Designing a nanobody against a Sphingomonas PEPxxWA-CTERM protein

How can a binder cover exposed phenylalanine and leucine side chains while satisfying the glutamine and asparagine amides beside them? That is the problem posed by a patch of strands and loops on the PEPxxWA-CTERM sorting domain-containing protein of Sphingomonas jejuensis.

Target sequence: MIRTIALAATLLASATSANAAVTITRVGDAYSNANGGQNIIFRNDFNTSQEQSQVTGTGFLFRNVTDQFGAMPAPGNPSGSTANQYLSVLGGGTATLAINPALNINSFMIDIGSIDSYNDLTITFNGAASQTFTGGQLLALSGIQGPANGDQVSSRTNGRFMFAGVQGFSSVTFASGQNSFEIDNFRAAVPEPATWAMMIAGFGMVGAGMRRRRASGQVAFA

Starting nanobody: QVQLQESGGGLVQSGGSLRLSCAASRNISDFFAIGWYRQAPGNQRELVASIMNNGGINYVDSVKGRFTISRDIAENTVYLQMNSLNPEDTAVYYCKGDEIEGHKLEEYWGKGTQVTVSS

The predicted pose of the binder on its target:
Amino acid sequence: MIRTIALAATLLASATSANAAVTITRVGDAYSNANGGQNIIFRNDFNTSQEQSQVTGTGFLFRNVTDQFGAMPAPGNPSGSTANQYLSVLGGGTATLAINPALNINSFMIDIGSIDSYNDLTITFNGAASQTFTGGQLLALSGIQGPANGDQVSSRTNGRFMFAGVQGFSSVTFASGQNSFEIDNFRAAVPEPATWAMMIAGFGMVGAGMRRRRASGQVAFA
Amino acid sequence: QVQLQESGGGLVQSGGSLRLSCAASRNISDFFAIGWYRQAPGNQRELVASIMNNGGINYVDSVKGRFTISRDIAENTVYLQMNSLNPEDTAVYYCKGDEIEGHKLEEYWGKGTQVTVSS
């Protein structure tokens, strides 16, 4: 358990903040039911005026079509639907979604489309620390092979991505050097109850092993 | 109210040139994007060329090297210089302006001008 967490931290050395190790995983296709083993406690689909009002910044659009100003994340690109809108951050733009820190989330997921090298994602933590990922870093840290080339249909550059290890998360900012950075279906989450049960079972097995080693005088966990 | 008016269309022989103009009723630098679309009979309207407010220019591949988009901010006019015309360029050409309002695009279209290229 602890060694698996250490391996995930090693993958994040290049993203570099002294504060938190953030892991990134592609958990499924965009517009899927994938939840990364998490319990969703807050969401923003960018579809209503109330949802859209939670996004601040300049140089972004809410779009329901694919054209020169954005591409809906694949494969959920329904033609002509006004009910499904995505966030498109244009060249030189920034869009920030704040989360209530009292929710105590430890992960979030977003659908990202057409990932390109000029796309930047910044996670801000309570206390003003931040971590920034370029499009290439998003792909590399997710274990996805190939360049961040903006392909509008490839599962490499389109998907649902989970960001874990975000304790103290206060906002996420999307920025783009060129048109555009496409995002949909923000989800903030905590682990599912089944995940907690597996952690409890793991501690129980470690405790049992330590009782068998009692004669060796070994002392275990805090 | 924003108005866009195209001019300069007409009949031209293959290999010829035309210059389209789009006069705007207000400052064209206020558009996020302004440019030209065309629609041939039986086809969807397609982007031909556009200028973004940051100076970025896009062309559809079939016109690269033959068409040039430009603007004159003082005259509130966008131009499309069309050289080496061929019959496949025959279409109604529309001027389009895009503004950002409340993080949505507001589209403004001209009425179009016919370009006909005879062989």

All structures and outcomes here are computed, with a modelled interface score standing in for any measurement. Residues are numbered sequentially along each chain, not by an antibody scheme. Each variant is made from, and compared with, the best nanobody so far, called the template.

1. What follows from changing histidine 103 to leucine and lysine 104 to phenylalanine in CDR3? The histidine lies against target Phe60 and Phe62 and hydrogen-bonds to their backbones; the lysine touches target Phe62 and bonds to Gln85. Result: The pair is predicted to impair binding greatly. The variant cannot be placed reliably, so lost polar anchoring is only a possible explanation.

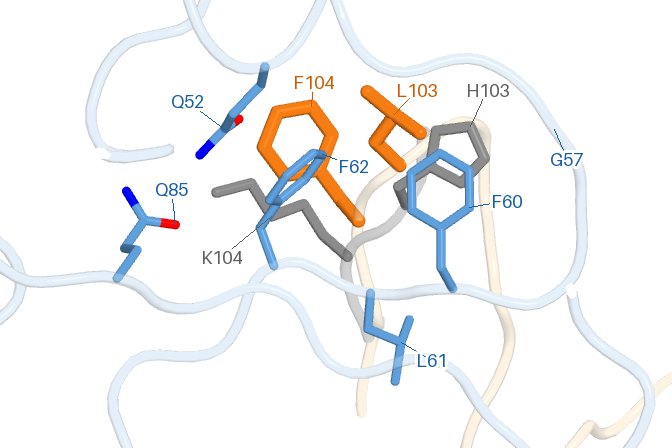
Histidine 103 to leucine and lysine 104 to phenylalanine are overlaid on the template's pose near target Phe60, Phe62 and Gln85, with old side chains gray, new ones orange and target residues blue. These views use one predicted model apiece and draw its polar contacts as dashes; some don't hold up in repeat predictions, and the text doesn't count them.

2. How do methionine 52 to phenylalanine in CDR2 and leucine 105 to isoleucine in CDR3 fare? The methionine contacts target Gln68 and Phe69, and the leucine contacts target Leu61, Arg63 and Phe69. Result: The edits are expected to help, and this variant becomes the template. Binder Phe52 rests on target Phe69, while the isoleucine keeps the leucine's partners. Packing between aromatic rings may contribute, though neither edit is tested alone.

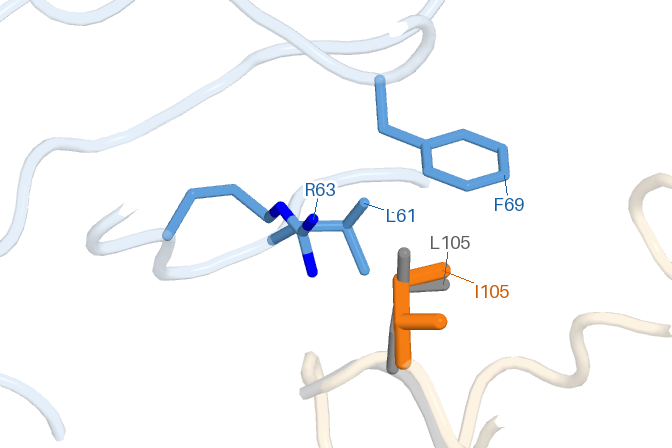
Leucine 105 to isoleucine is shown with target Leu61, Arg63 and Phe69.

3. What about asparagine 58 to proline in CDR2 with aspartate 98 to tyrosine in CDR3? The asparagine grazes target Gln68, and the aspartate sits against target Phe69. Result: This variant is far inferior by the score and has no dependable docked arrangement. Proline may strain the backbone, or tyrosine may crowd the interface.

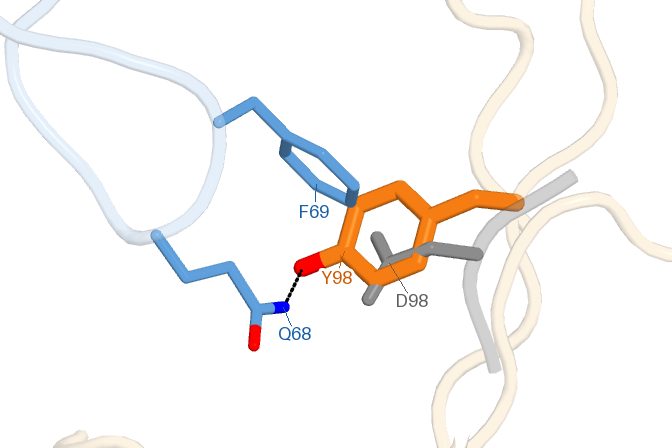
Aspartate 98 to tyrosine appears beside target Gln68 and Phe69.

4. What if aspartate 98 to tyrosine accompanies lysine 104 to tyrosine? In the template, the aspartate touches target Phe69 and the lysine hydrogen-bonds to target Gln85. Result: The combination is expected to reduce affinity sharply. Binder Tyr98 still meets target Phe69, and binder Tyr104 bonds to target Gln52 and contacts Phe62. However, binder Ser50 loses its hydrogen bond to target Gln68, and binder Glu107 approaches the similarly negative target Asp67. Both changes plausibly carry a cost.

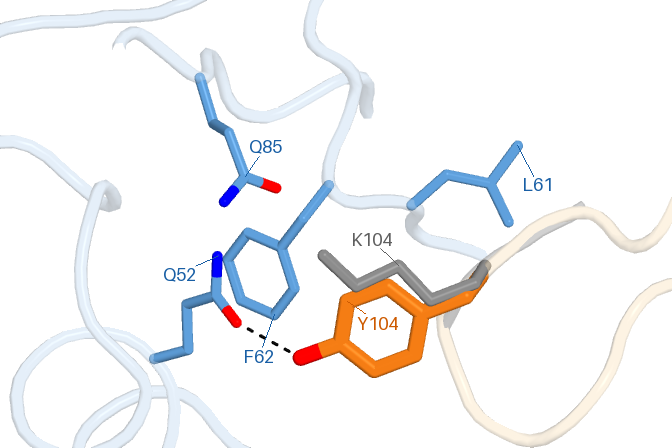
Lysine 104 to tyrosine is drawn with target Gln52, Phe62 and Gln85.

5. How does CDR2 respond to glycine 56 to tyrosine and asparagine 58 to proline? The glycine has no consistent partner, and the asparagine only brushes target Gln68. Result: These edits are predicted to be deleterious. The tyrosine just reaches target Asn179, the proline remains marginal, and binder framework Leu47 loses contact with target Gln68. The rigid proline may disturb neighboring packing.

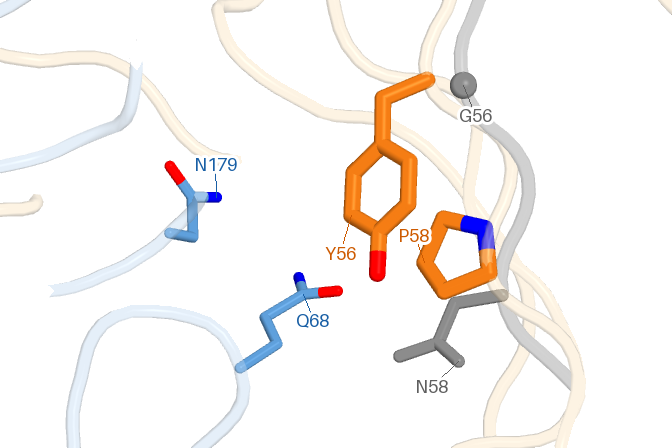
Glycine 56 to tyrosine and asparagine 58 to proline appear with target Gln68 and Asn179.

6. What happens with phenylalanine 32 to valine in CDR1 plus lysine 104 to tyrosine? The phenylalanine contacts target Phe69 and Leu90; the lysine bonds to target Gln85. Result: The pair is predicted to improve binding, and both edits enter the template. The valine retains only the Phe69 contact. Binder Tyr104 lies against target Phe62 and hydrogen-bonds to Gln52 and Gln85, which suits a ring bearing a hydroxyl. Target Gln68 gains a bond to binder Asp98 but loses contact with binder Leu47. Since variant 4 also carries Tyr104, its decline more likely stems from Tyr98.

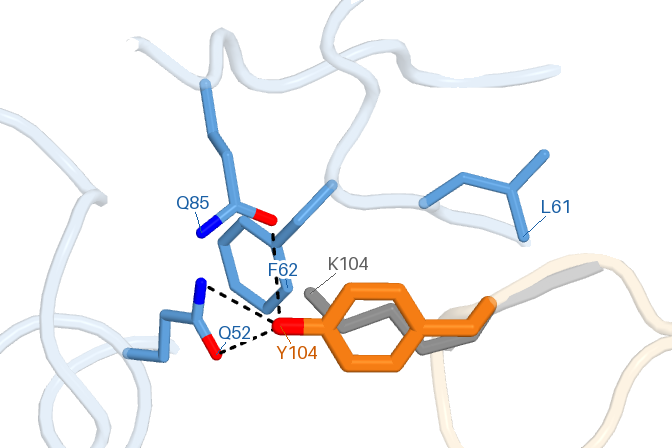
Lysine 104 to tyrosine is seen among target Gln52, Leu61, Phe62 and Gln85.

7. What comes of phenylalanine 52 to proline and aspartate 98 to glutamate? The ring now covers target Gln68 and Phe69; the aspartate bonds to the first and touches the second. Result: The edits are expected to hurt badly. Glutamate preserves the aspartate's contacts, but proline scarcely reaches target Gln68 and leaves Phe69. Lost aromatic packing probably outweighs new hydrogen bonds from binder Asn54 and Asn58 to target Asn179 and Gln68, respectively.

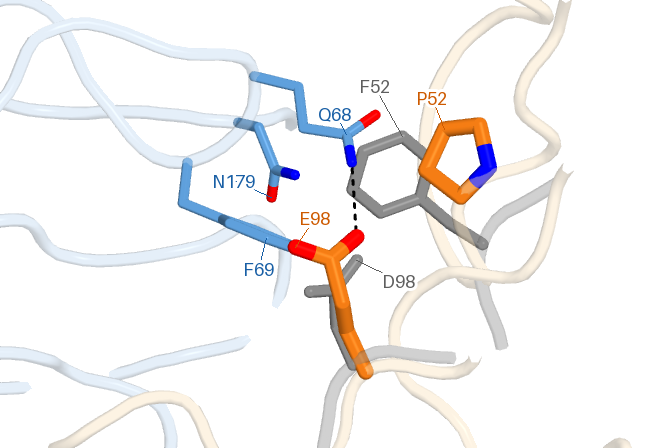
Phenylalanine 52 to proline and aspartate 98 to glutamate are shown with target Gln68, Phe69 and Asn179.

8. How do phenylalanine 52 to methionine and tyrosine 104 to arginine compare with the template? The phenylalanine contacts target Gln68 and Phe69, while the tyrosine engages target Gln52, Phe62 and Gln85. Result: By the score, this variant is inferior. Methionine keeps only the Phe69 contact, and arginine skims the tyrosine's site without its hydrogen bonds. Flexible chains may fill these spaces less well than rings.

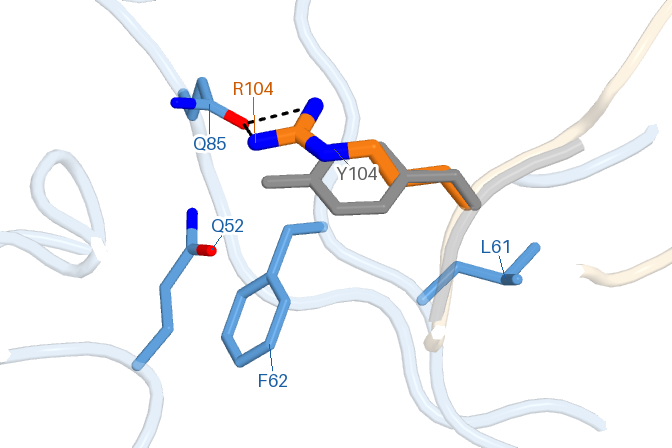
Tyrosine 104 to arginine appears near target Gln52, Phe62 and Gln85.

9. What is the effect of glycine 56 to tyrosine with two CDR3 edits, isoleucine 100 to glutamate and isoleucine 105 to leucine? The glycine lacks a stable contact. Both isoleucines touch target Leu61, and the second also meets target Arg63 and Phe69. Result: Together they are expected to enhance affinity, and all three join the template. Binder Tyr56 rests on target Asn179, the glutamate grazes target Phe60 and Leu61, and the leucine contacts target Leu61 and Phe69. Binder Asn54 gains hydrogen bonds to target Asn179 and the Gly91 backbone. Target Gln68 regains binder Leu47 but loses its bond to binder Asp98. A broader CDR2 footprint may explain the gain, though no single edit can be credited.

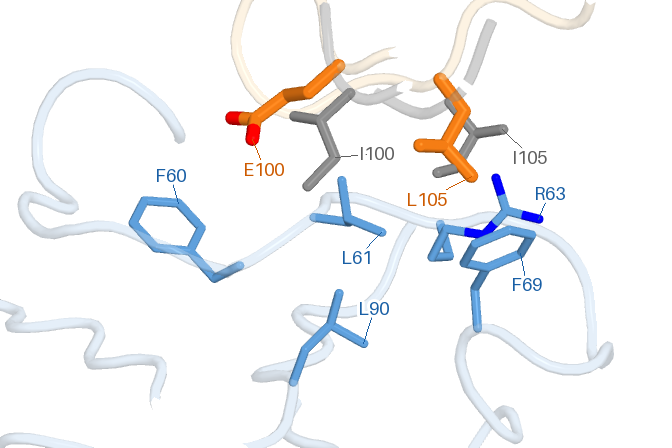
Isoleucine 100 to glutamate and isoleucine 105 to leucine are drawn with target Phe60, Leu61, Arg63 and Phe69.

10. How does CDR3 respond to aspartate 98 to serine, tyrosine 104 to glutamate and leucine 105 to phenylalanine? The aspartate touches target Phe69, the tyrosine spans target Gln52, Phe62 and Gln85, and the leucine meets target Leu61 and Phe69. Result: The set is predicted to be strongly deleterious. No trustworthy pose emerges, so contacts cannot identify the cause.

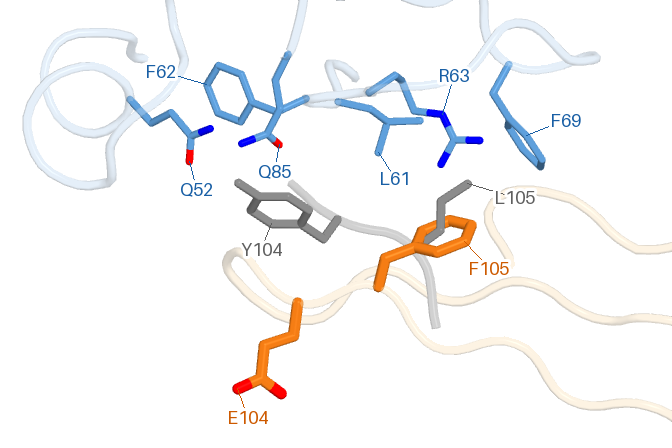
Tyrosine 104 to glutamate and leucine 105 to phenylalanine are overlaid on the template's pose near target Leu61, Phe62 and Phe69.

11. What if neighboring rings trade places, through histidine 103 to tyrosine and tyrosine 104 to histidine? The original histidine holds target Phe60 and Phe62; the tyrosine contacts target Phe62 and bonds to Gln52 and Gln85. Result: The swap is predicted to impair binding. Binder Tyr103 keeps the packing and the bond to target Phe62, but bonds to the backbone of target Gly57 instead of Phe60. Binder His104 bonds to target Gln52 and the Phe62 backbone, giving up the Gln85 bond and the tyrosine's packing. Ring size and donor placement appear to matter.

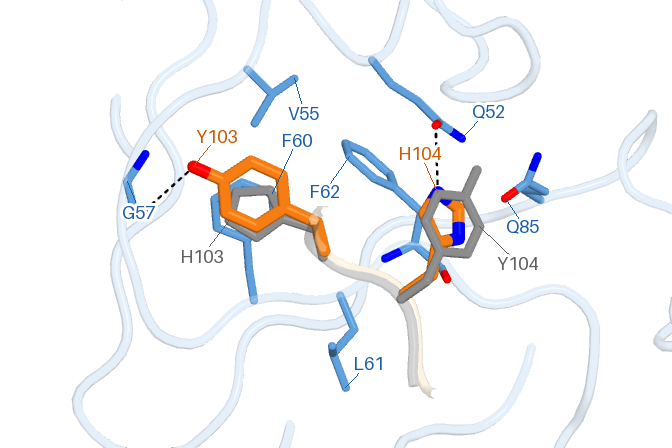
Histidine 103 to tyrosine and tyrosine 104 to histidine appear with target Gln52, Gly57, Phe60 and Phe62.

12. How does aspartate 98 to tyrosine fare alongside tyrosine 104 to serine? The aspartate adjoins target Phe69, and the outgoing tyrosine links target Gln52, Phe62 and Gln85. Result: These edits are expected to hurt. Binder Tyr98 keeps the Phe69 contact and binder Glu100 settles against target Leu61, but serine hardly reaches target Leu61 or Phe62. Binder Ser50 and Asn58 lose their bonds to target Gln68. The Ser50 loss echoes variant 4, suggesting that bulk at position 98 disrupts this network.

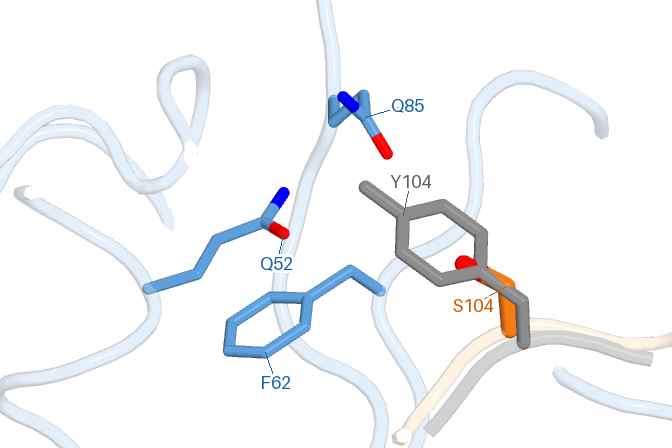
Tyrosine 104 to serine is shown beside target Gln52, Phe62 and Gln85.

13. What follows from alanine 33 to tyrosine in CDR1, tyrosine 56 to histidine and glutamate 100 to leucine? The alanine touches target Phe69, the tyrosine meets target Asn179, and the glutamate brushes target Phe60 and Leu61. Result: The variant is much inferior by the score. Binder Tyr33 presses against target Gln68 and Phe69, and the leucine contacts target Leu61. However, the histidine finds no lasting partner, and binder Ser50 loses its bond to target Gln68. Crowding there and lost CDR2 packing are both plausible causes.

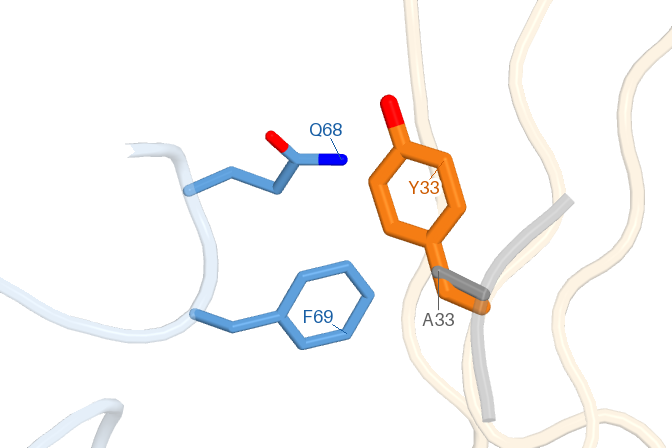
Alanine 33 to tyrosine is drawn with target Gln68 and Phe69.

14. What about phenylalanine 52 to asparagine, tyrosine 56 to serine and tyrosine 104 to threonine? The first ring contacts target Gln68, Phe69 and Asn179, the second target Asn179, and the third target Gln52, Phe62 and Gln85. Result: The edits are expected to reduce affinity greatly. The replacements make glancing contacts at most, and binder Asn54 and Asn58 lose their bonds to target Asn179 and Gln68. Small polar side chains seem unable to replace the rings' reach.

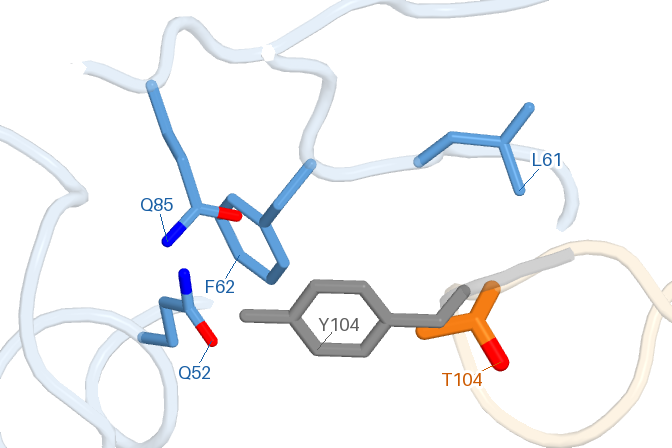
Tyrosine 104 to threonine appears with target Gln52, Leu61, Phe62 and Gln85.

The best design is variant 9, which has a confidently modelled interface and is far superior to the start by the score. It differs by carrying Val32, Phe52, Tyr56, Glu100 and Tyr104; position 105 is back to leucine.

Final nanobody: QVQLQESGGGLVQSGGSLRLSCAASRNISDFVAIGWYRQAPGNQRELVASIFNNGYINYVDSVKGRFTISRDIAENTVYLQMNSLNPEDTAVYYCKGDEEEGHYLEEYWGKGTQVTVSS

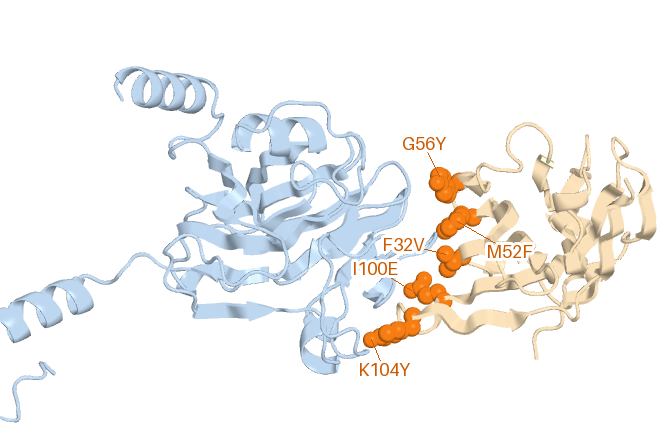
The whole final complex shows the target in pale blue, the binder in pale orange and side chains that differ from the start as orange spheres.

What does this target want? Although grouped edits leave individual contributions uncertain, the predictions favor rings with well-placed polar groups: binder His103 along target Phe60 and Phe62, and binder Tyr104 bridging target Gln52 and Gln85. Around target Phe69, they favor an aromatic ring at binder position 52, compact residues at 32, 33 and 98, and an aliphatic chain at 105. They also favor binder Asn54 and Tyr56 beside target Asn179, and hydrogen bonds to target Gln68 from binder Tyr37, Ser50 and Asn58. They argue against proline at binder positions 52 or 58, bulky rings at 33 or 98, and small or charged replacements for Tyr104.